Side-chain mutations in a minibinder designed against a HEPN domain protein

The target is a HEPN domain-containing protein from Euryarchaeota, and the sequence used here may represent one domain of a larger protein. The site considered lies near the middle of the chain, on a surface formed by helices and their adjoining loops. The binder is a 64-residue minibinder. All structures and outcomes described here come from computational prediction, and none is an experimental measurement.

Target sequence: MATEVEILLNDAHESLEAARVLLENGFYRDAISRAYYAMFYAASALLRAKGVVTKSHRGVIAKFGLEFVNMGIVEKYYAKALSLAETSRERADYDPTYRPSEEEAESIIEDAERFIERVEKALEELK

Starting binder sequence: QTIEEEERAALEEAGSENTPQGRKQRLAVLVYFAGLITAHPDEPGAEERMRLIRRLAEEVLNSQ

The two are predicted to dock like this:
């Protein structure tokens, strides 16, 4: 039986792969949205490993910052990457005039890759 | 679903009680969000988000 942490990590990796497929097919707004969700699920996995439950996007961002970044466990770079990705996801989902470039989408996907790697490292350190 | 709704949800998750501890937790979230904005003040919507943070902080302080 997979733990909730394992389920969330699997969802993170699946979202990242979906983002790559969307990028390859020219769907940049959707790619950005999936890249954000990859980061969201990874951050949620890390929070759940510490027994922290959050439901909202801003709640995940806040708790990740307060529990890991402000405590010096994870670098500020990753808090900024998560926040930027969430803002970009909001634009992708709700702003019909937002037309991100391939380069913008690729950059956020790269951020999501690094973010998941960092979370996996942090999870290993908690064991 | 709006930015304000998401911010309020984050505050409720941090501390829903109108107690000194609950207010402190909500203010900590707002300070953290302000720090994210000041790191990249040229991002779209930064000024609007900062105004929202100030208003929410005033609401927390006025609820004492």

Each mutant is built on, and compared with, the best design so far, called the parent. All mutations are in the binder, and residues of the target are identified as such. The first parent is the starting design, for which the model finds no reliable binding pose.

H40M replaces a histidine in a binder loop, whose contacts cannot be assigned because the parent has no settled pose. The mutation is predicted to boost binding greatly. The complex now takes a defined arrangement, with M40 resting against target K80. Methionine is flexible and nonpolar, and it probably lies along the hydrocarbon part of the lysine side chain more easily than a rigid, polar imidazole can. This mutant becomes the parent.

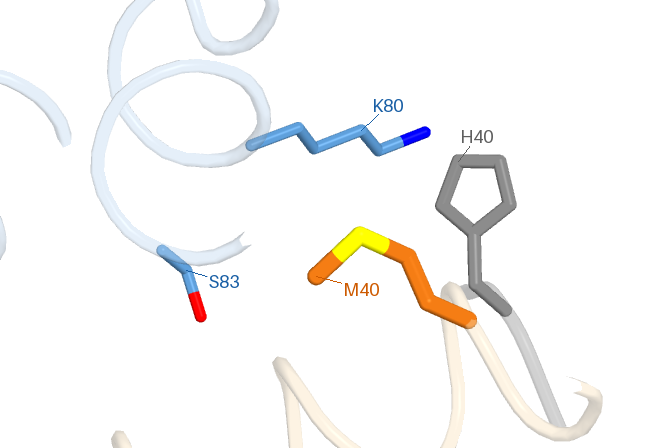
H40M is shown near target K80 and S83, with the old side chain in gray, the new one in orange and target residues in blue. Dashes in these pictures mark polar contacts in a single prediction; a bond that most other predictions lack is treated as absent in the text.

L36V alters a leucine in binder helix 2 that lies against target A79 and S83. Predicted affinity decreases sharply, and the binder can no longer be placed with confidence. Valine is shorter, branches close to the backbone and is less favorable in a helix, so it may fail to reach these small target residues. The parent keeps L36.

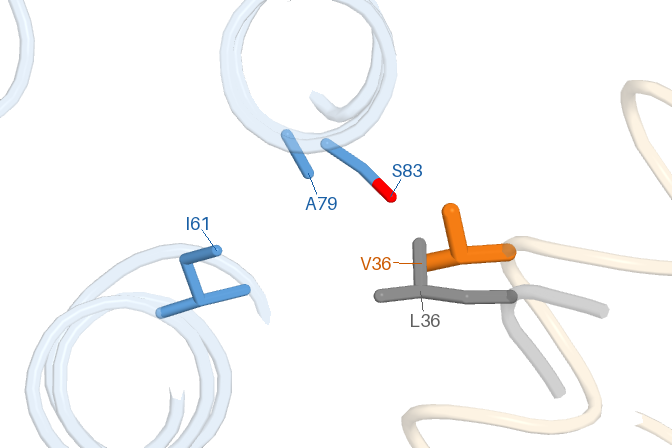
L36V is shown with target I61, A79 and S83.

E7D shortens a glutamate in binder helix 1 that both leans on target R58 and forms a salt bridge with it. Predicted binding is improved. D7 keeps the salt bridge, while binder E6 now packs against the arginine. E6 also loses an unfavorable approach to target E86 and a salt bridge to target R89, and the backbone of binder Q1 gives up a hydrogen bond to target Y94. The shorter acid may seat the helix better around the arginine, although these mixed changes do not point to a single cause. The H40M/E7D design is the new parent.

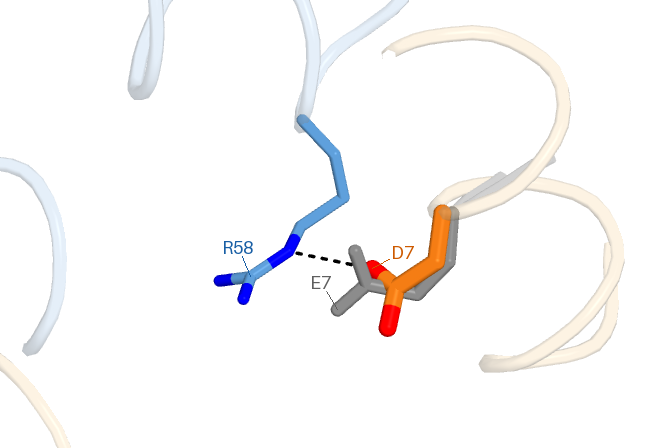
E7D is shown beside target R58.

A10E puts an acid in place of a small helix 1 residue that sits against target R58. The predicted effect is strongly negative, with no dependable pose remaining. A glutamate might be expected to pair with the arginine, but the likely explanation is that this spot has too little room for a long, charged side chain. A10 is retained.

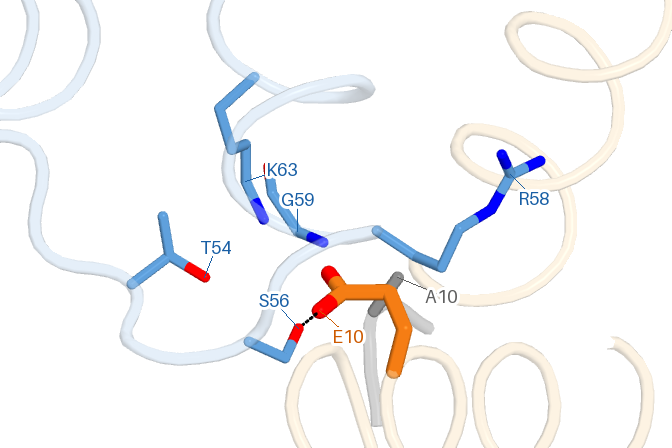
A10E is shown with target T54, S56, R58, G59 and K63.

D7Q exchanges the aspartate that forms a salt bridge with target R58 for a neutral amide. This mutation is predicted to diminish binding severely, and the model loses its confident placement of the binder. Glutamine can form hydrogen bonds but cannot supply an opposite charge. Since the similarly sized glutamate supports a defined complex, the missing charge is the more probable cause than the added length. The parent keeps D7.

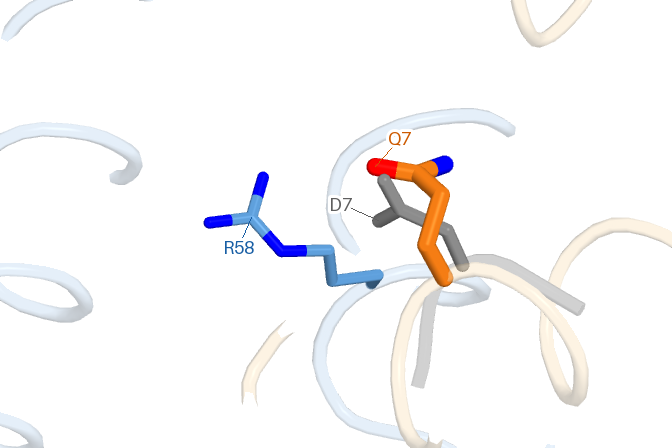
D7Q is shown beside target R58.

E13P/L36V changes both helix 1 and helix 2. In the parent, E13 touches target T54 and forms hydrogen bonds to the backbone of target K55 and S56 and to the S56 side chain, while L36 meets target A79 and S83. Predicted binding is greatly reduced, and no reliable pose is found. Proline cannot reproduce the glutamate's hydrogen bonds and tends to disrupt helices. However, L36V alone already had a similar effect on an earlier parent, so the contribution of E13P cannot be separated. Neither mutation is kept.

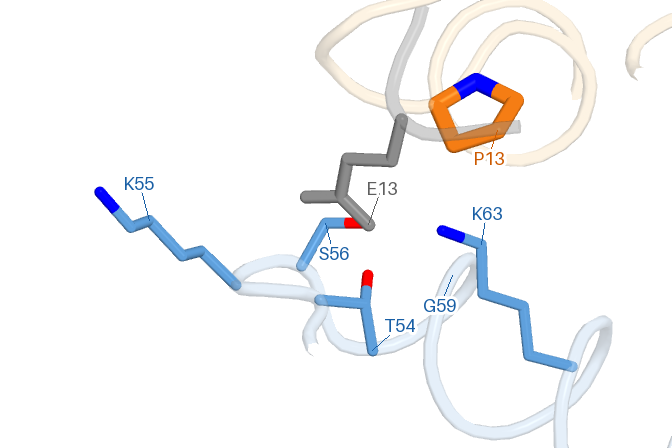
The E13P mutation is shown with target T54, K55, S56, G59 and K63.

M40Y introduces an aromatic ring at the loop position where methionine rests on target K80. Predicted affinity decreases. Y40 still lies against the lysine, so the loss is not explained by a missing partner. A rigid ring may simply conform to the lysine less well than a flexible chain does. M40 stays.

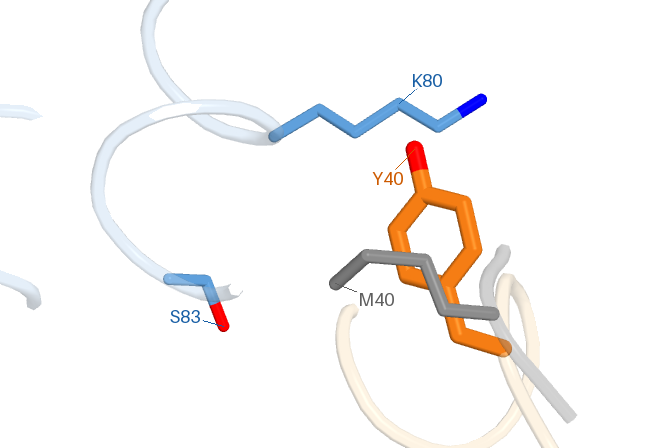
M40Y is shown with target K80 and S83.

Y32F/M40H removes a hydroxyl group in helix 2 and restores the original loop histidine. The parent's Y32 spreads over target I61, A62, G65, L66 and N70, and M40 contacts target K80. The predicted effect is negative and large. F32 stays on target G65 but otherwise shifts toward target V69 and A79, and H40 only grazes the lysine. Elsewhere, binder L36 reaches target K80, and binder E6 approaches the like charges of target E86 and E90. Reversing the helpful H40M mutation could account for much of the loss, so the value of the tyrosine hydroxyl remains unresolved. The parent is unchanged.

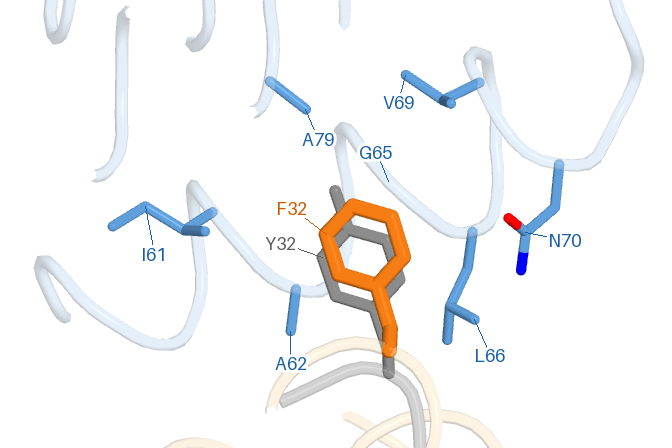
The Y32F mutation is shown with target I61, A62, G65, L66, V69, N70 and A79.

F33I replaces a helix 2 phenylalanine that lies against target R58 and A62. Predicted affinity falls steeply, and the complex has no well-defined arrangement. Isoleucine is also hydrophobic, which suggests that nonpolar character alone is insufficient. A flat ring can cover an arginine side chain and the neighboring alanine in a way that a smaller, branched group probably cannot. F33 is retained.

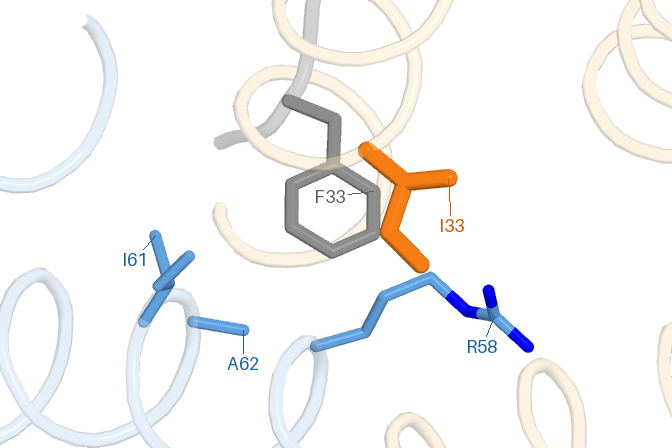
F33I is shown with target R58, I61 and A62.

M40I places a branched side chain where methionine contacts target K80. It is predicted to diminish binding. I40 keeps the contact with the lysine, but binder A28 no longer touches target L66, hinting at a small shift of helix 2. Together with the histidine and tyrosine results, this suggests that the position prefers a flexible, unbranched side chain. The parent keeps M40.

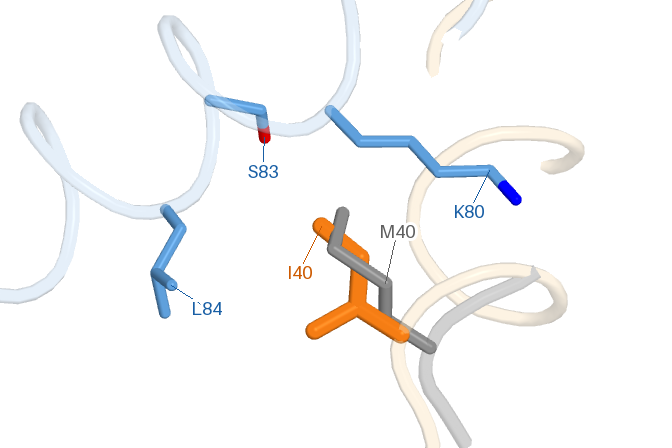
M40I is shown with target K80, S83 and L84.

Y32H/F33M changes the adjacent aromatic residues of helix 2, of which Y32 covers target I61, A62, G65, L66 and N70, and F33 covers target R58 and A62. Predicted binding is much reduced, and the model cannot settle on a pose. Histidine is smaller and more polar than tyrosine, and methionine lacks a ring, so the pair probably offers a poorer surface to the target helix. The loss cannot be assigned to either mutation individually, and both are discarded.

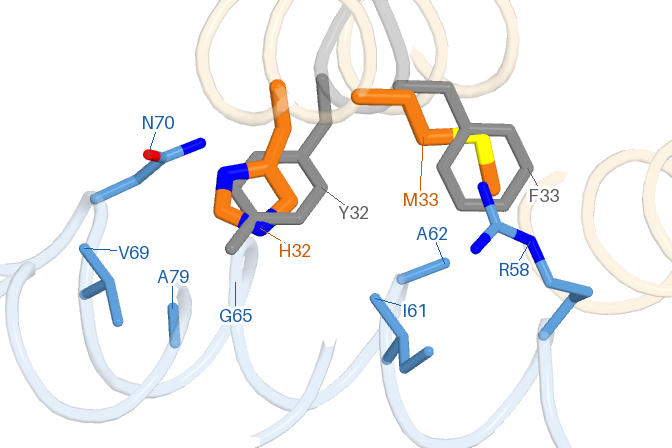
Y32H/F33M is shown with target R58, I61, A62, G65, V69, N70 and A79.

A10E/Y32L alters the alanine next to target R58 and the tyrosine that spans target I61, A62, G65, L66 and N70. A large decrease in affinity is predicted. The binder adopts a different pose, in which neither E10 nor L32 makes a consistent contact with the target. Because A10E is strongly unfavorable by itself, this mutant says little about leucine at position 32. The parent is retained.

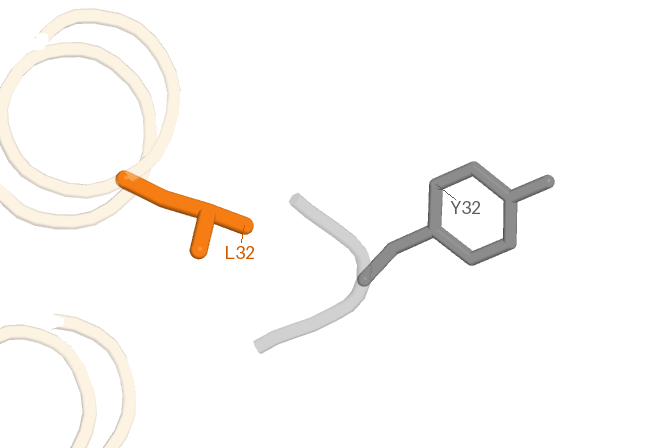
The Y32L mutation is shown with the old binder laid onto the new pose, and no target residue is near enough to be drawn.

A10M substitutes a long, uncharged side chain for the alanine that touches target R58. The predicted effect is strongly negative. M10 contacts both target R58 and G59, but binder A28 loses target L66 and binder L36 loses target S83. Binder E6 gains a salt bridge to target R89 while also nearing the like charges of target E86 and E90. The added bulk appears to shift the binder at the expense of helix 2. As glutamate and methionine both fare poorly, size is the likely constraint, and A10 stays.

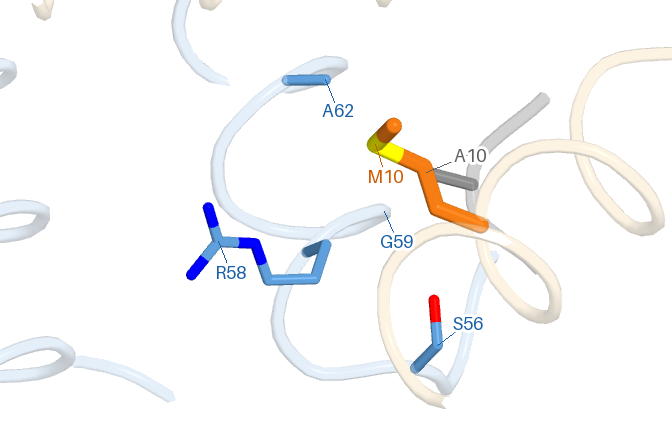
A10M is shown with target S56, R58, G59 and A62.

F33Q/P44E replaces the phenylalanine lying on target R58 and A62, along with a loop proline that has no persistent target contact. The pair is predicted to diminish binding greatly, leaving no trustworthy pose. Loss of the ring is a plausible cause, consistent with F33I, although removing the proline could also loosen the loop. Neither mutation is carried forward.

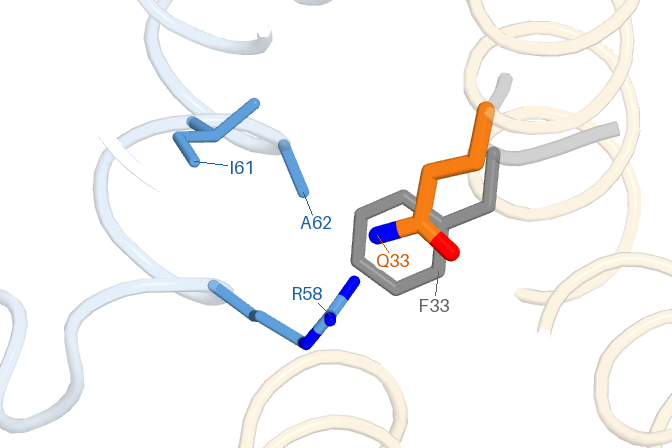
The F33Q mutation is shown with target R58, I61 and A62.

Q25E/E58Q adds an acid to binder helix 2 and removes one from binder helix 3, at positions that have no lasting contact with the target. Predicted affinity increases. Neither new residue makes a lasting contact either, and the only new interaction is an approach of binder E6 to the like-charged target E86. The contacts therefore do not explain the gain. Relocating a charge might affect the binder's own fold or its longer-range electrostatics, but neither mutation is tested alone. This mutant becomes the parent.

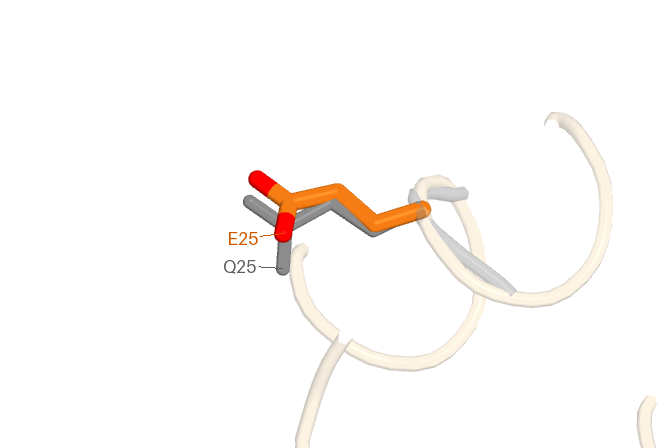
The Q25E mutation is shown, with no target residue near enough to be drawn.

E13D shortens the helix 1 glutamate, which in this parent lies along target T54, K55 and S56 and forms hydrogen bonds to the backbone of the latter two and to the S56 side chain. Predicted binding is reduced. D13 still touches target T54 and bonds to the K55 backbone and the S56 side chain, but it loses the S56 backbone bond and the packing against K55 and S56. Aspartate seems too short to engage this target loop fully, in contrast to position 7, where the same shortening helps. E13 is kept.

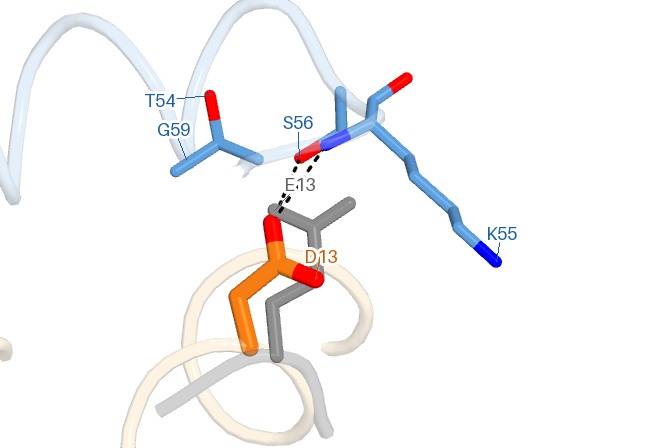
E13D is shown with target T54, K55, S56 and G59.

E13K reverses the charge of the same glutamate, the hydrogen-bonding partner of the target loop from T54 to S56. Predicted affinity decreases greatly, and no confident placement remains. Lysine cannot accept hydrogen bonds from backbone amides, and its positive charge is probably unwelcome near target K55. The parent again keeps E13.

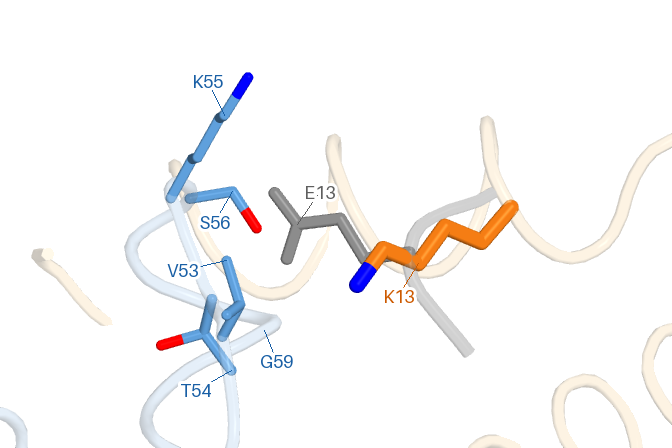
E13K is shown with the variant laid onto the earlier design's pose, alongside target V53, T54, K55, S56 and G59.

The best design overall is E7D/Q25E/H40M/E58Q. Its predicted binding is far better than that of the starting design, and its interface is modelled with confidence.

Final binder sequence: QTIEEEDRAALEEAGSENTPQGRKERLAVLVYFAGLITAMPDEPGAEERMRLIRRLAQEVLNSQ

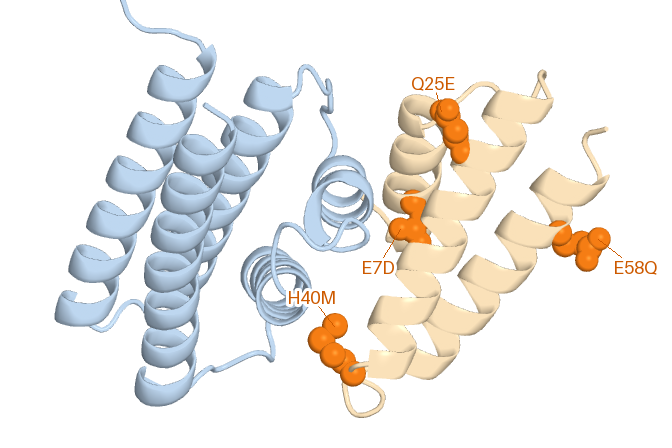
The whole final complex is shown with the target in pale blue, the binder in pale orange and the side chains that differ from the start as orange spheres.

Against this target, the predictions favor a binder that surrounds target R58 with an acid at position 7, preferably aspartate, a small residue at position 10 and an aromatic ring at position 33. They favor glutamate at position 13, with the reach to form hydrogen bonds to the target loop at K55 and S56. Nonpolar packing carries much of the remaining interface: binder V29 and F33 meet target A62, L36 reaches target A79 and S83, and a flexible methionine at position 40 lies on target K80 and L84. Binder Y32 covers target I61, A62, G65 and N70, and every mutant that replaces it fares poorly, though always alongside another mutation. Binder E43 also touches target L84, and binder R49 pairs with target E90 despite lying near target R58, but neither position is tested. Q25E/E58Q is favored as a pair, for reasons the interface does not reveal. The predictions argue against removing the charge at position 7, adding bulk at 10, shortening or reversing the acid at 13, giving up the ring at 33, trimming 36 to valine, and placing a ring or a branched side chain at 40.